Design review of a minibinder against the Malacoplasma iowae EXOIII domain protein

The binder covered two neighboring patches on the EXOIII domain protein of Malacoplasma iowae. One was a pair of strands and their connecting loop, offering exposed backbone and a leucine among charged residues. The other was formed by helices and loops, with lysines beside small hydrophobic surfaces.

Target sequence: MRDYVAMFILKTILRNKVEIQQVSIVFIHNGSFKYMTRFIKNGVKQSWDAIDVADAFNDLKKVFKDKIIILKNDDNVDLQILQHIFEKKMNEKFDNKIIDISKEAKLKGHKSTKLSSLLKEYDINIKNNRGLPVSVYKSQLLFLLASKMLGIR

Starting binder, 72 residues: MTEEERLRAEAKRLRKEILKMAKENGFDADELRRNINSENDNMVSPKESVEQVKLYIGQLKREIEADKKAKQ

Here is the predicted structure of the unmutated complex.
């Protein structure tokens, strides 16, 4: 049974105001990569199916509840965003365990934690051939990177 | 000039533009540069870099307009 979900939060941050455009997760279901993505109304681009951030995370948590979330959590930004959304927008505690790709790369002694550098180090050469949203594609890259770095499946 | 080289140049031009706009309008350009640079560590293509800076330009323009309304 797979206990892992990779997540990417597409965002901008100005004057401590976070604007989230899209949140995507990637996971394994029946031996295949599956994804789920939600567009957020408060982003720069708003698709016709963009929704409130709390509603988006209520949908997404049905998949990632009780699973380990793979993030690239530079400067603890993404975890703080998740904690804020759950506490202030959903009145819940965010308590998933996190794998931070950047932290794990440092522990393994990699010179760079840049995503492109890590992908090259682990020979991950997949391209976005299907034209997936970038947040979905990056979620997939994070999952594959965690698999190779940490031996998870 | 390759498409990749053109996109890298565009991203660089947009970064200069947003930092100038931030300074001219009372925003902390150094903090903005740090946020954009931190996210650039997660970029996998020059096209993605261009799109991310455009998202920041949009947010900055909206905040500039909000500041103007707050002063009225």
């Amino acid at each position: 049974m797979r206990d892992y979900v990779a997540m990417f939060i597409l965002k901008t941050i100005l004057r401590n105001k976070v604007e989230i455009q899209q949140v995507s997760i990637v996971f394994i279901h029946n031996g295949s990569f599956k994804y789920m993505t939600r567009f957020i109304k408060n982003g720069v681009k708003q698709s016709w199916d963009a929704i409130d951030v709390a509603d988006a995370f209520n949908d997404l948590k049905k998949v990632f509840k009780d699973k380990i979330i793979i993030l690239k959590n530079d400067d603890n930004v993404d975890l703080q965003i998740l904690q804020h959304i759950f506490e202030k927008k959903m009145n819940e505690k965010f308590d998933n365990k996190i794998i931070d790709i950047s932290k794990e790369a440092k522990l393994k002694g990699h010179k760079s934690t840049k995503l492109s550098s890590l992908l090259k180090e682990y020979d991950i050469n997949i391209k976005n051939n299907r034209g997936l949203p970038v947040s979905v594609y990056k979620s997939q890259l994070l999952f594959l990177l965690a698999s190779k770095m940490l031996g998870i499946r | 000039m390759t498409e990749e080289e053109r996109l890298r140049a565009e991203a660089k031009r947009l970064r200069k533009e947003i930092l100038k706009m931030a300074k001219e309008n009372g925003f902390d350009a150094d903090e903005l540069r740090r946020n954009i640079n931190s996210e650039n560590d997660n970029m996998v293509s020059p096209k993605e870099s261009v799109e991310q800076v455009k998202l920041y330009i949009g947010q900055l323009k909206r905040e500039i307009e909000a500041d103007k309304k707050a002063k009225q």

The binder's third helix lay along the target's strands, from Leu10 to Gln21. The end of its second helix, the following loop and the start of the third helix met target Lys72, Leu115, Val134 and Lys138. All structures and outcomes described here are computed predictions that have not been verified by measurement. Each variant was made from, and compared with, the best design up to that point, called the working design.

1. When E48I was modeled, the complex with the target was destabilized. Binder Glu48, early in the third helix, had rested against target Val134 and formed a salt bridge with Lys138. Isoleucine kept Val134 and reached target Tyr137, but could not pair with the lysine. Two nearby hydrogen bonds also disappeared: the backbone link from binder Asp41 to target Leu115, and the bond from binder Asn42 to target Lys72.

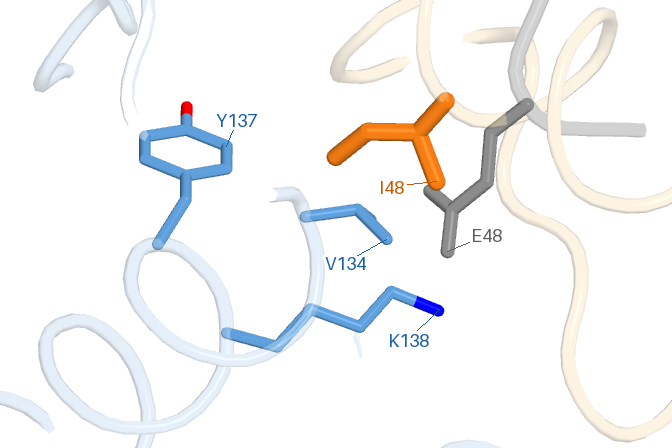
E48I is shown with the old side chain in gray, the new one in orange, and target Val134, Tyr137 and Lys138 in blue. The close-ups each come from a single predicted structure, whose polar contacts are dashed; some don't hold up in repeat predictions, and the text doesn't count them.

2. N25E appeared inconsequential for predicted binding and was not kept. Neither asparagine nor glutamate at this first-helix position made a lasting contact with the target, so the added charge had no evident partner.

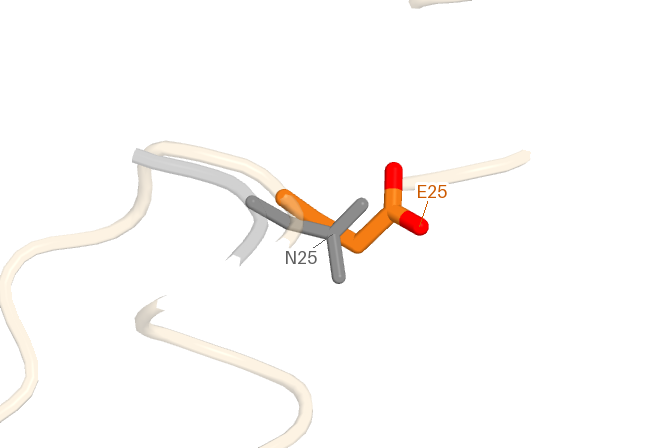
N25E is shown with no target residue close enough to draw.

3. F27Q likely disfavored complex formation, and by a large margin. Binder Phe27, in the loop after the first helix, had lain against target Leu14 and Arg15. The variant could not be placed reliably on the target, suggesting that a flexible, polar amide was a poor substitute for the ring's broad nonpolar face.

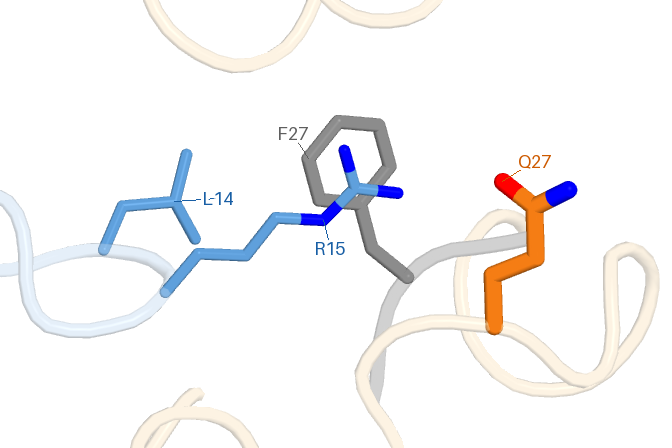
F27Q is laid onto the earlier pose beside target Leu14 and Arg15.

4. When E48K was modeled, the complex became less stable. The edit put a positive charge where the binder had paired with target Lys138, and the new lysine found no steady partner, plausibly through repulsion. The hydrogen bonds to target Leu115 and Lys72 were lost again, as was the packing of binder Val44 against Leu115.

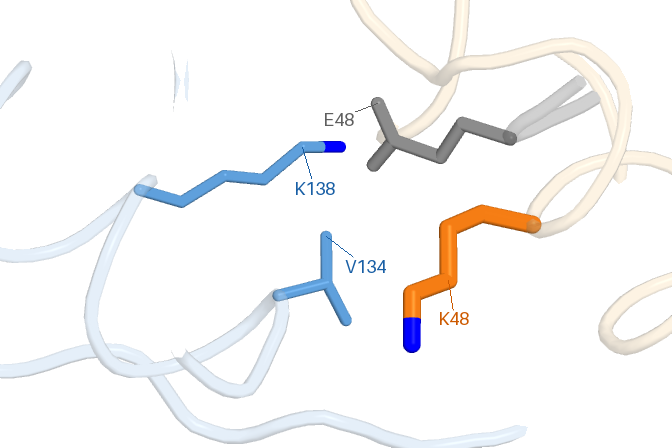
E48K is shown with target Val134 and Lys138.

5. S38Y appeared to make little difference to predicted binding. Binder Ser38, in the second helix, had only grazed target Asp75. Tyrosine leaned on target Asp74 and Val77 and hydrogen-bonded to the Asp74 backbone. These extra contacts brought no clear benefit, and serine stayed.

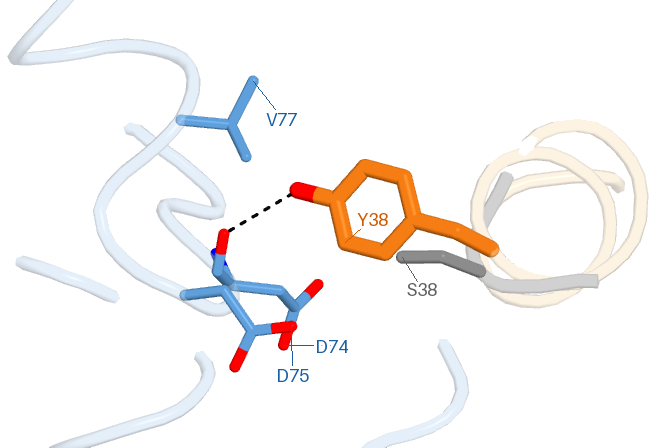
S38Y is shown with target Asp74, Asp75 and Val77.

6. V44T likely favored complex formation, and it entered the working design. In the loop between the binder's second and third helices, threonine sat against target Leu115 just as valine had. Binder Glu48 stopped packing against target Lys138 but kept the salt bridge. Threonine adds a hydroxyl to a valine-like shape, which may have suited this partly polar site, although the contacts did not explain the gain.

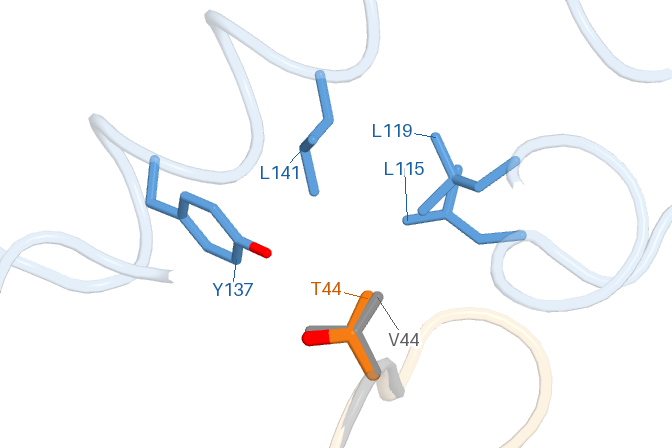
V44T is shown with target Leu115, Leu119, Tyr137 and Leu141.

7. Modeling E48A destabilized the complex. Alanine reached neither target Val134 nor Lys138, the hydrogen bonds to target Leu115 and Lys72 went once more, and binder Leu55 came away from target Leu10. Since alanine adds neither bulk nor charge, the loss of the glutamate itself was the probable cause.

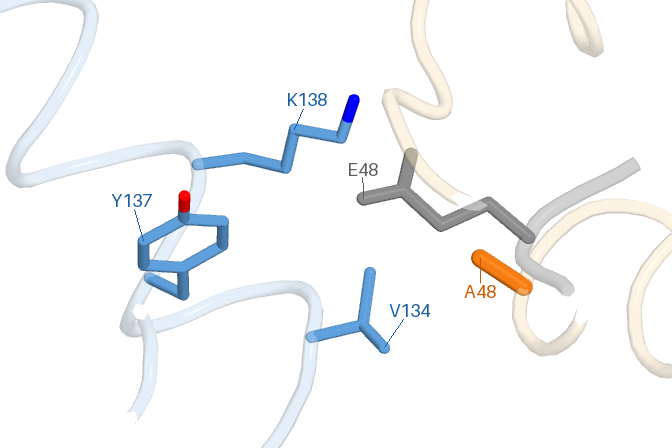
E48A is shown with target Val134, Tyr137 and Lys138.

8. E48N appeared detrimental to predicted binding. Asparagine still touched target Val134 but formed no salt bridge. Binder Asp41 traded its backbone link to target Leu115 for a different hydrogen bond, and binder Asn42 lost its bond to target Lys72. Polarity alone seemed unable to replace glutamate's charge and reach.

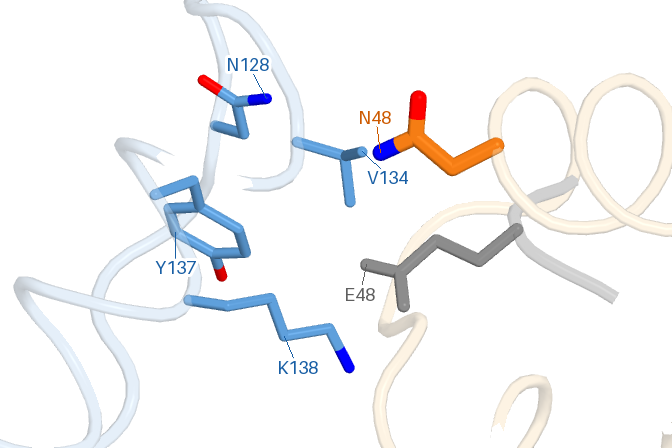
E48N is shown with target Asn128, Val134, Tyr137 and Lys138.

9. E63F was predicted to strongly disfavor complex formation. Binder Glu63, in the third helix, had lain against target Leu14 while pairing with Lys17. Phenylalanine left no dependable bound arrangement. A ring might suit a neighboring leucine, but its bulk or the missing charge may have outweighed that here.

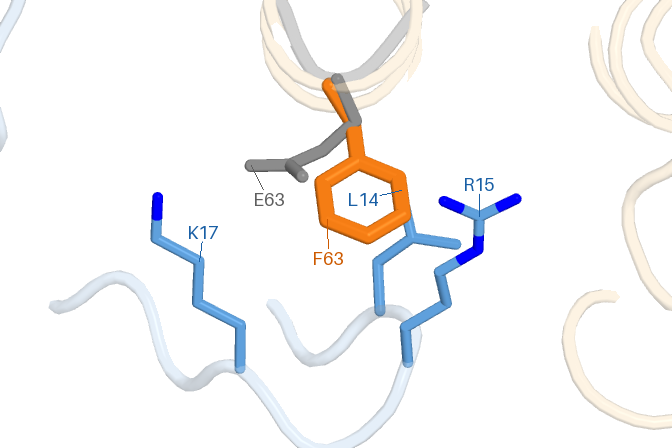
E63F is laid onto the earlier pose beside target Leu14, Arg15 and Lys17.

10. When Q59R was modeled, the complex was stabilized, and the edit was carried forward. Binder Gln59, midway along the third helix, had hydrogen-bonded to target Thr12 and the Lys17 backbone while touching Leu14 and Glu19. Arginine kept these contacts and added bonds to the backbone of Thr12 and Leu14, plus a salt bridge with Glu19. Its positive, donor-rich tip probably suited this cluster of acceptors. Elsewhere, binder Glu31 gained bonds to the backbone of target Arg15 and Asn16, while binder Glu63 lost its salt bridge, which was evidently dispensable in this setting.

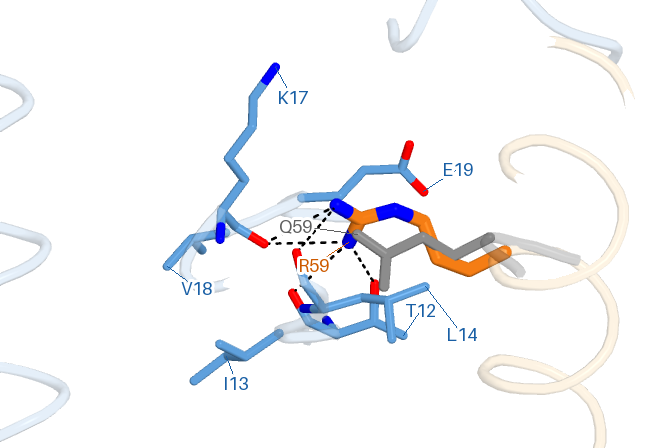
Q59R is shown with target Thr12, Ile13, Leu14, Lys17, Val18 and Glu19.

11. R59W with R62K appeared highly detrimental to predicted binding. Tryptophan spread across the target's strands but made none of the hydrogen bonds of binder Arg59. One helical turn away, binder Arg62 had paired with target Glu19 and touched target Val44, whereas lysine held neither. Glu19 thus lost both salt bridges, a plausible cause, though the effects of the two edits could not be separated.

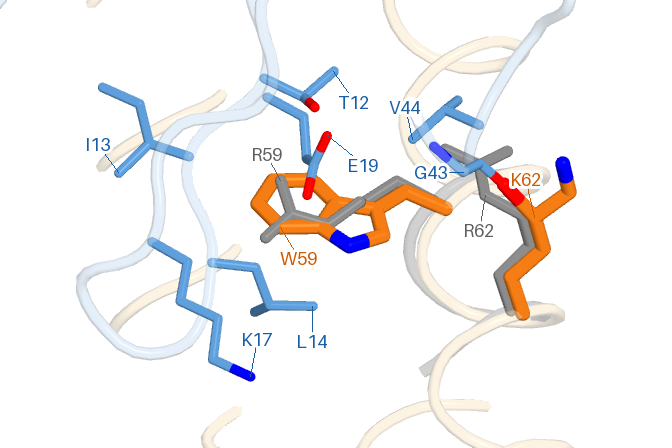
R59W and R62K are shown with target residues including Thr12, Leu14, Glu19 and Val44.

12. S38K with S49N likely left complex formation about the same, and neither was kept. Binder Lys38 gained a salt bridge with target Asp75, while position 49 in the third helix stayed out of steady contact. An exposed ion pair competes with water, which may explain why this one added so little.

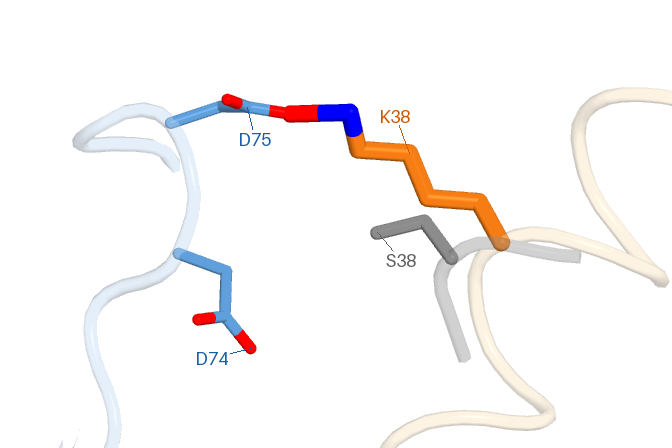
S38K is shown with target Asp74 and Asp75.

13. When D41F was modeled, the complex was greatly destabilized. Binder Asp41, near the end of the second helix, had rested on target Lys114 and bonded backbone to backbone with Leu115. Phenylalanine kept neither contact. The binder also lost its hydrogen bond to target Lys72, its Thr44 packing against Leu115 and its salt bridge to Lys138, suggesting that the ring unseated this whole segment.

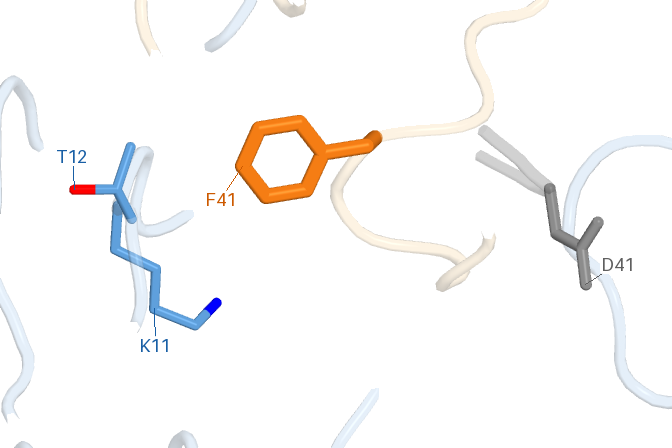
D41F is shown near target Lys11 and Thr12, with the old binder laid onto the new pose.

14. N40L with K71A appeared beneficial to predicted binding, and both joined the working design. Neither binder position, 40 in the second helix or 71 at the end of the third, held a steady target contact before or after. Binder Thr44, however, now touched target Ser116 and hydrogen-bonded to Lys138, while binder Glu31 lost its bond to target Arg15. Leucine and alanine both favor helices, so an indirect effect on the binder's shape was possible, but neither edit could be credited alone.

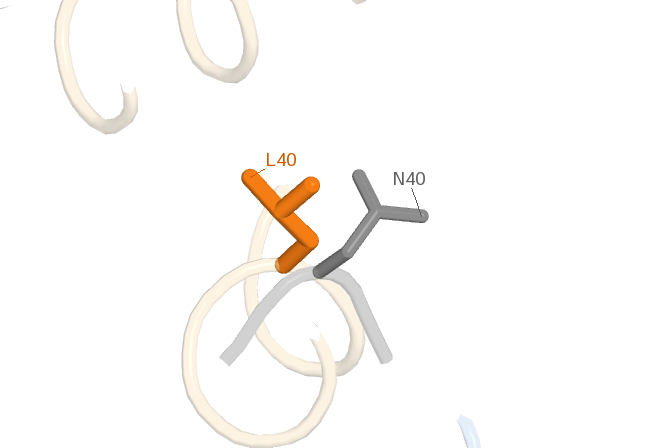
N40L is shown with no target residue close enough to draw.

15. E48Y likely disfavored complex formation severely. Tyrosine removed the charge that had paired with target Lys138 and brought a large ring to the site beside Val134. No trustworthy placement emerged, so crowding on top of the lost salt bridge remained an inference.

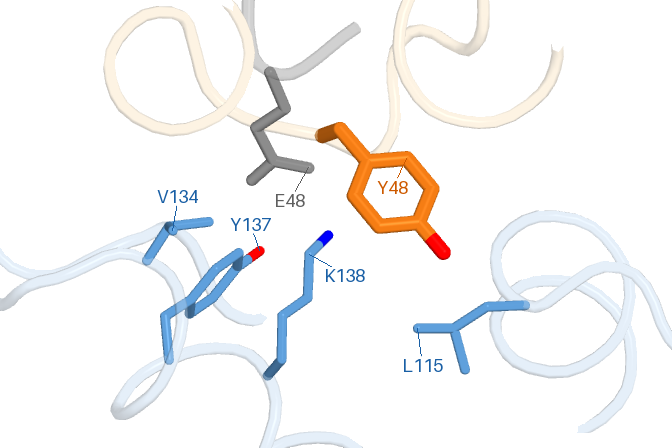
E48Y is laid onto the earlier pose beside target Leu115, Val134, Tyr137 and Lys138.

16. When T44V was modeled, the complex was sharply destabilized, and the binder's position became uncertain. Valine lacks the hydroxyl with which binder Thr44 could bond to target Lys138. The direction agreed with variant 6, but the starting design had docked with valine here, so the severity probably depended on the edits adopted since.

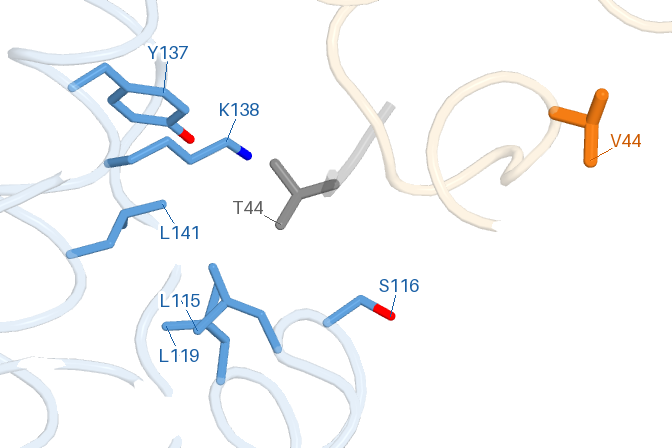
T44V is laid onto the earlier pose near target residues including Leu115, Ser116 and Lys138.

17. T44V with R59K appeared very harmful to predicted binding, again yielding no reliable complex. Lysine retains the charge of binder Arg59 but cannot span as many acceptors around target Thr12 and Lys17. Because T44V alone had already caused a large loss, this variant did not reveal what R59K contributed.

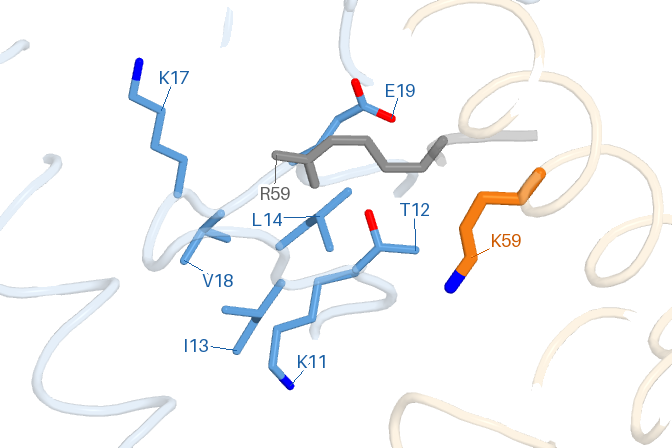
R59K is laid onto the earlier pose near target residues including Thr12, Leu14, Lys17 and Glu19.

18. L55E likely left complex formation unaffected and was not adopted. Binder Leu55, in the third helix, had contacted target Leu10 and Gln21. Glutamate kept Gln21, gave up Leu10 and paired with target Lys45, while binder Gln52 gained a hydrogen bond to Gln21. The polar gains may have roughly offset the lost hydrophobic contact.

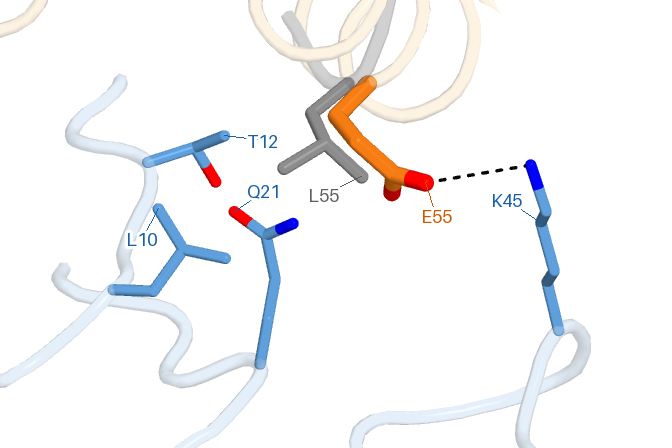
L55E is shown with target Leu10, Thr12, Gln21 and Lys45.

19. Modeling D67W left the complex far less stable. Binder Asp67, late in the third helix, had formed a salt bridge with target Arg15, and with tryptophan the binder found no convincing position. Lost charge, added bulk or both could have been responsible.

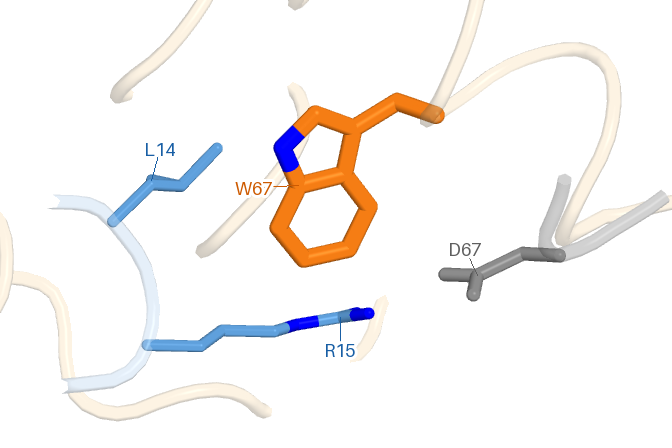
D67W is laid onto the earlier pose beside target Leu14 and Arg15.

The best design overall was variant 14, carrying N40L, V44T, Q59R and K71A. It was predicted to bind far better than the starting design, and its interface was modeled with confidence.

Final binder sequence: MTEEERLRAEAKRLRKEILKMAKENGFDADELRRNINSELDNMTSPKESVEQVKLYIGRLKREIEADKKAAQ

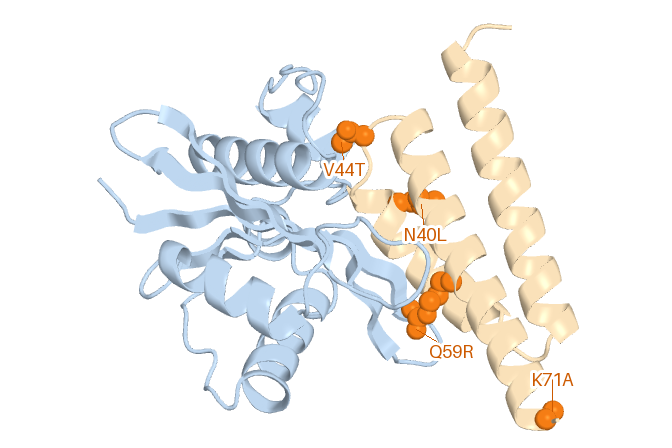
The final complex is shown with the target in pale blue, the binder in pale orange, and the side chains that differ from the start as orange spheres.

Along the target's strands, the predictions favored arginine at binder position 59, bonding to exposed backbone and sharing target Glu19 with binder Arg62. Around target Leu14 and Arg15, they favored keeping the binder's aromatic Phe27 and acidic Glu63 and Asp67, although each was compared with only one substitute. Binder Asn35, Gln52 and Tyr56 also bonded to the strand backbone but were never varied.

On the helical patch, the predictions favored serving target Lys138 with both a glutamate at binder position 48, which outperformed every replacement tried, and a threonine at 44, which combined a hydrogen bond with packing against target Leu115. They also preferred the small Asp41 to a ring where the two backbones met, and favored binder Leu40 and Ala71 as a pair. Binder positions 25, 38, 49 and 55 tolerated the changes tried without gain. The changes to avoid were removing the acid at 48, the hydroxyl at 44 or the ring at 27, and replacing charged interface residues with large aromatics, since every variant that included such a swap was predicted to bind far worse.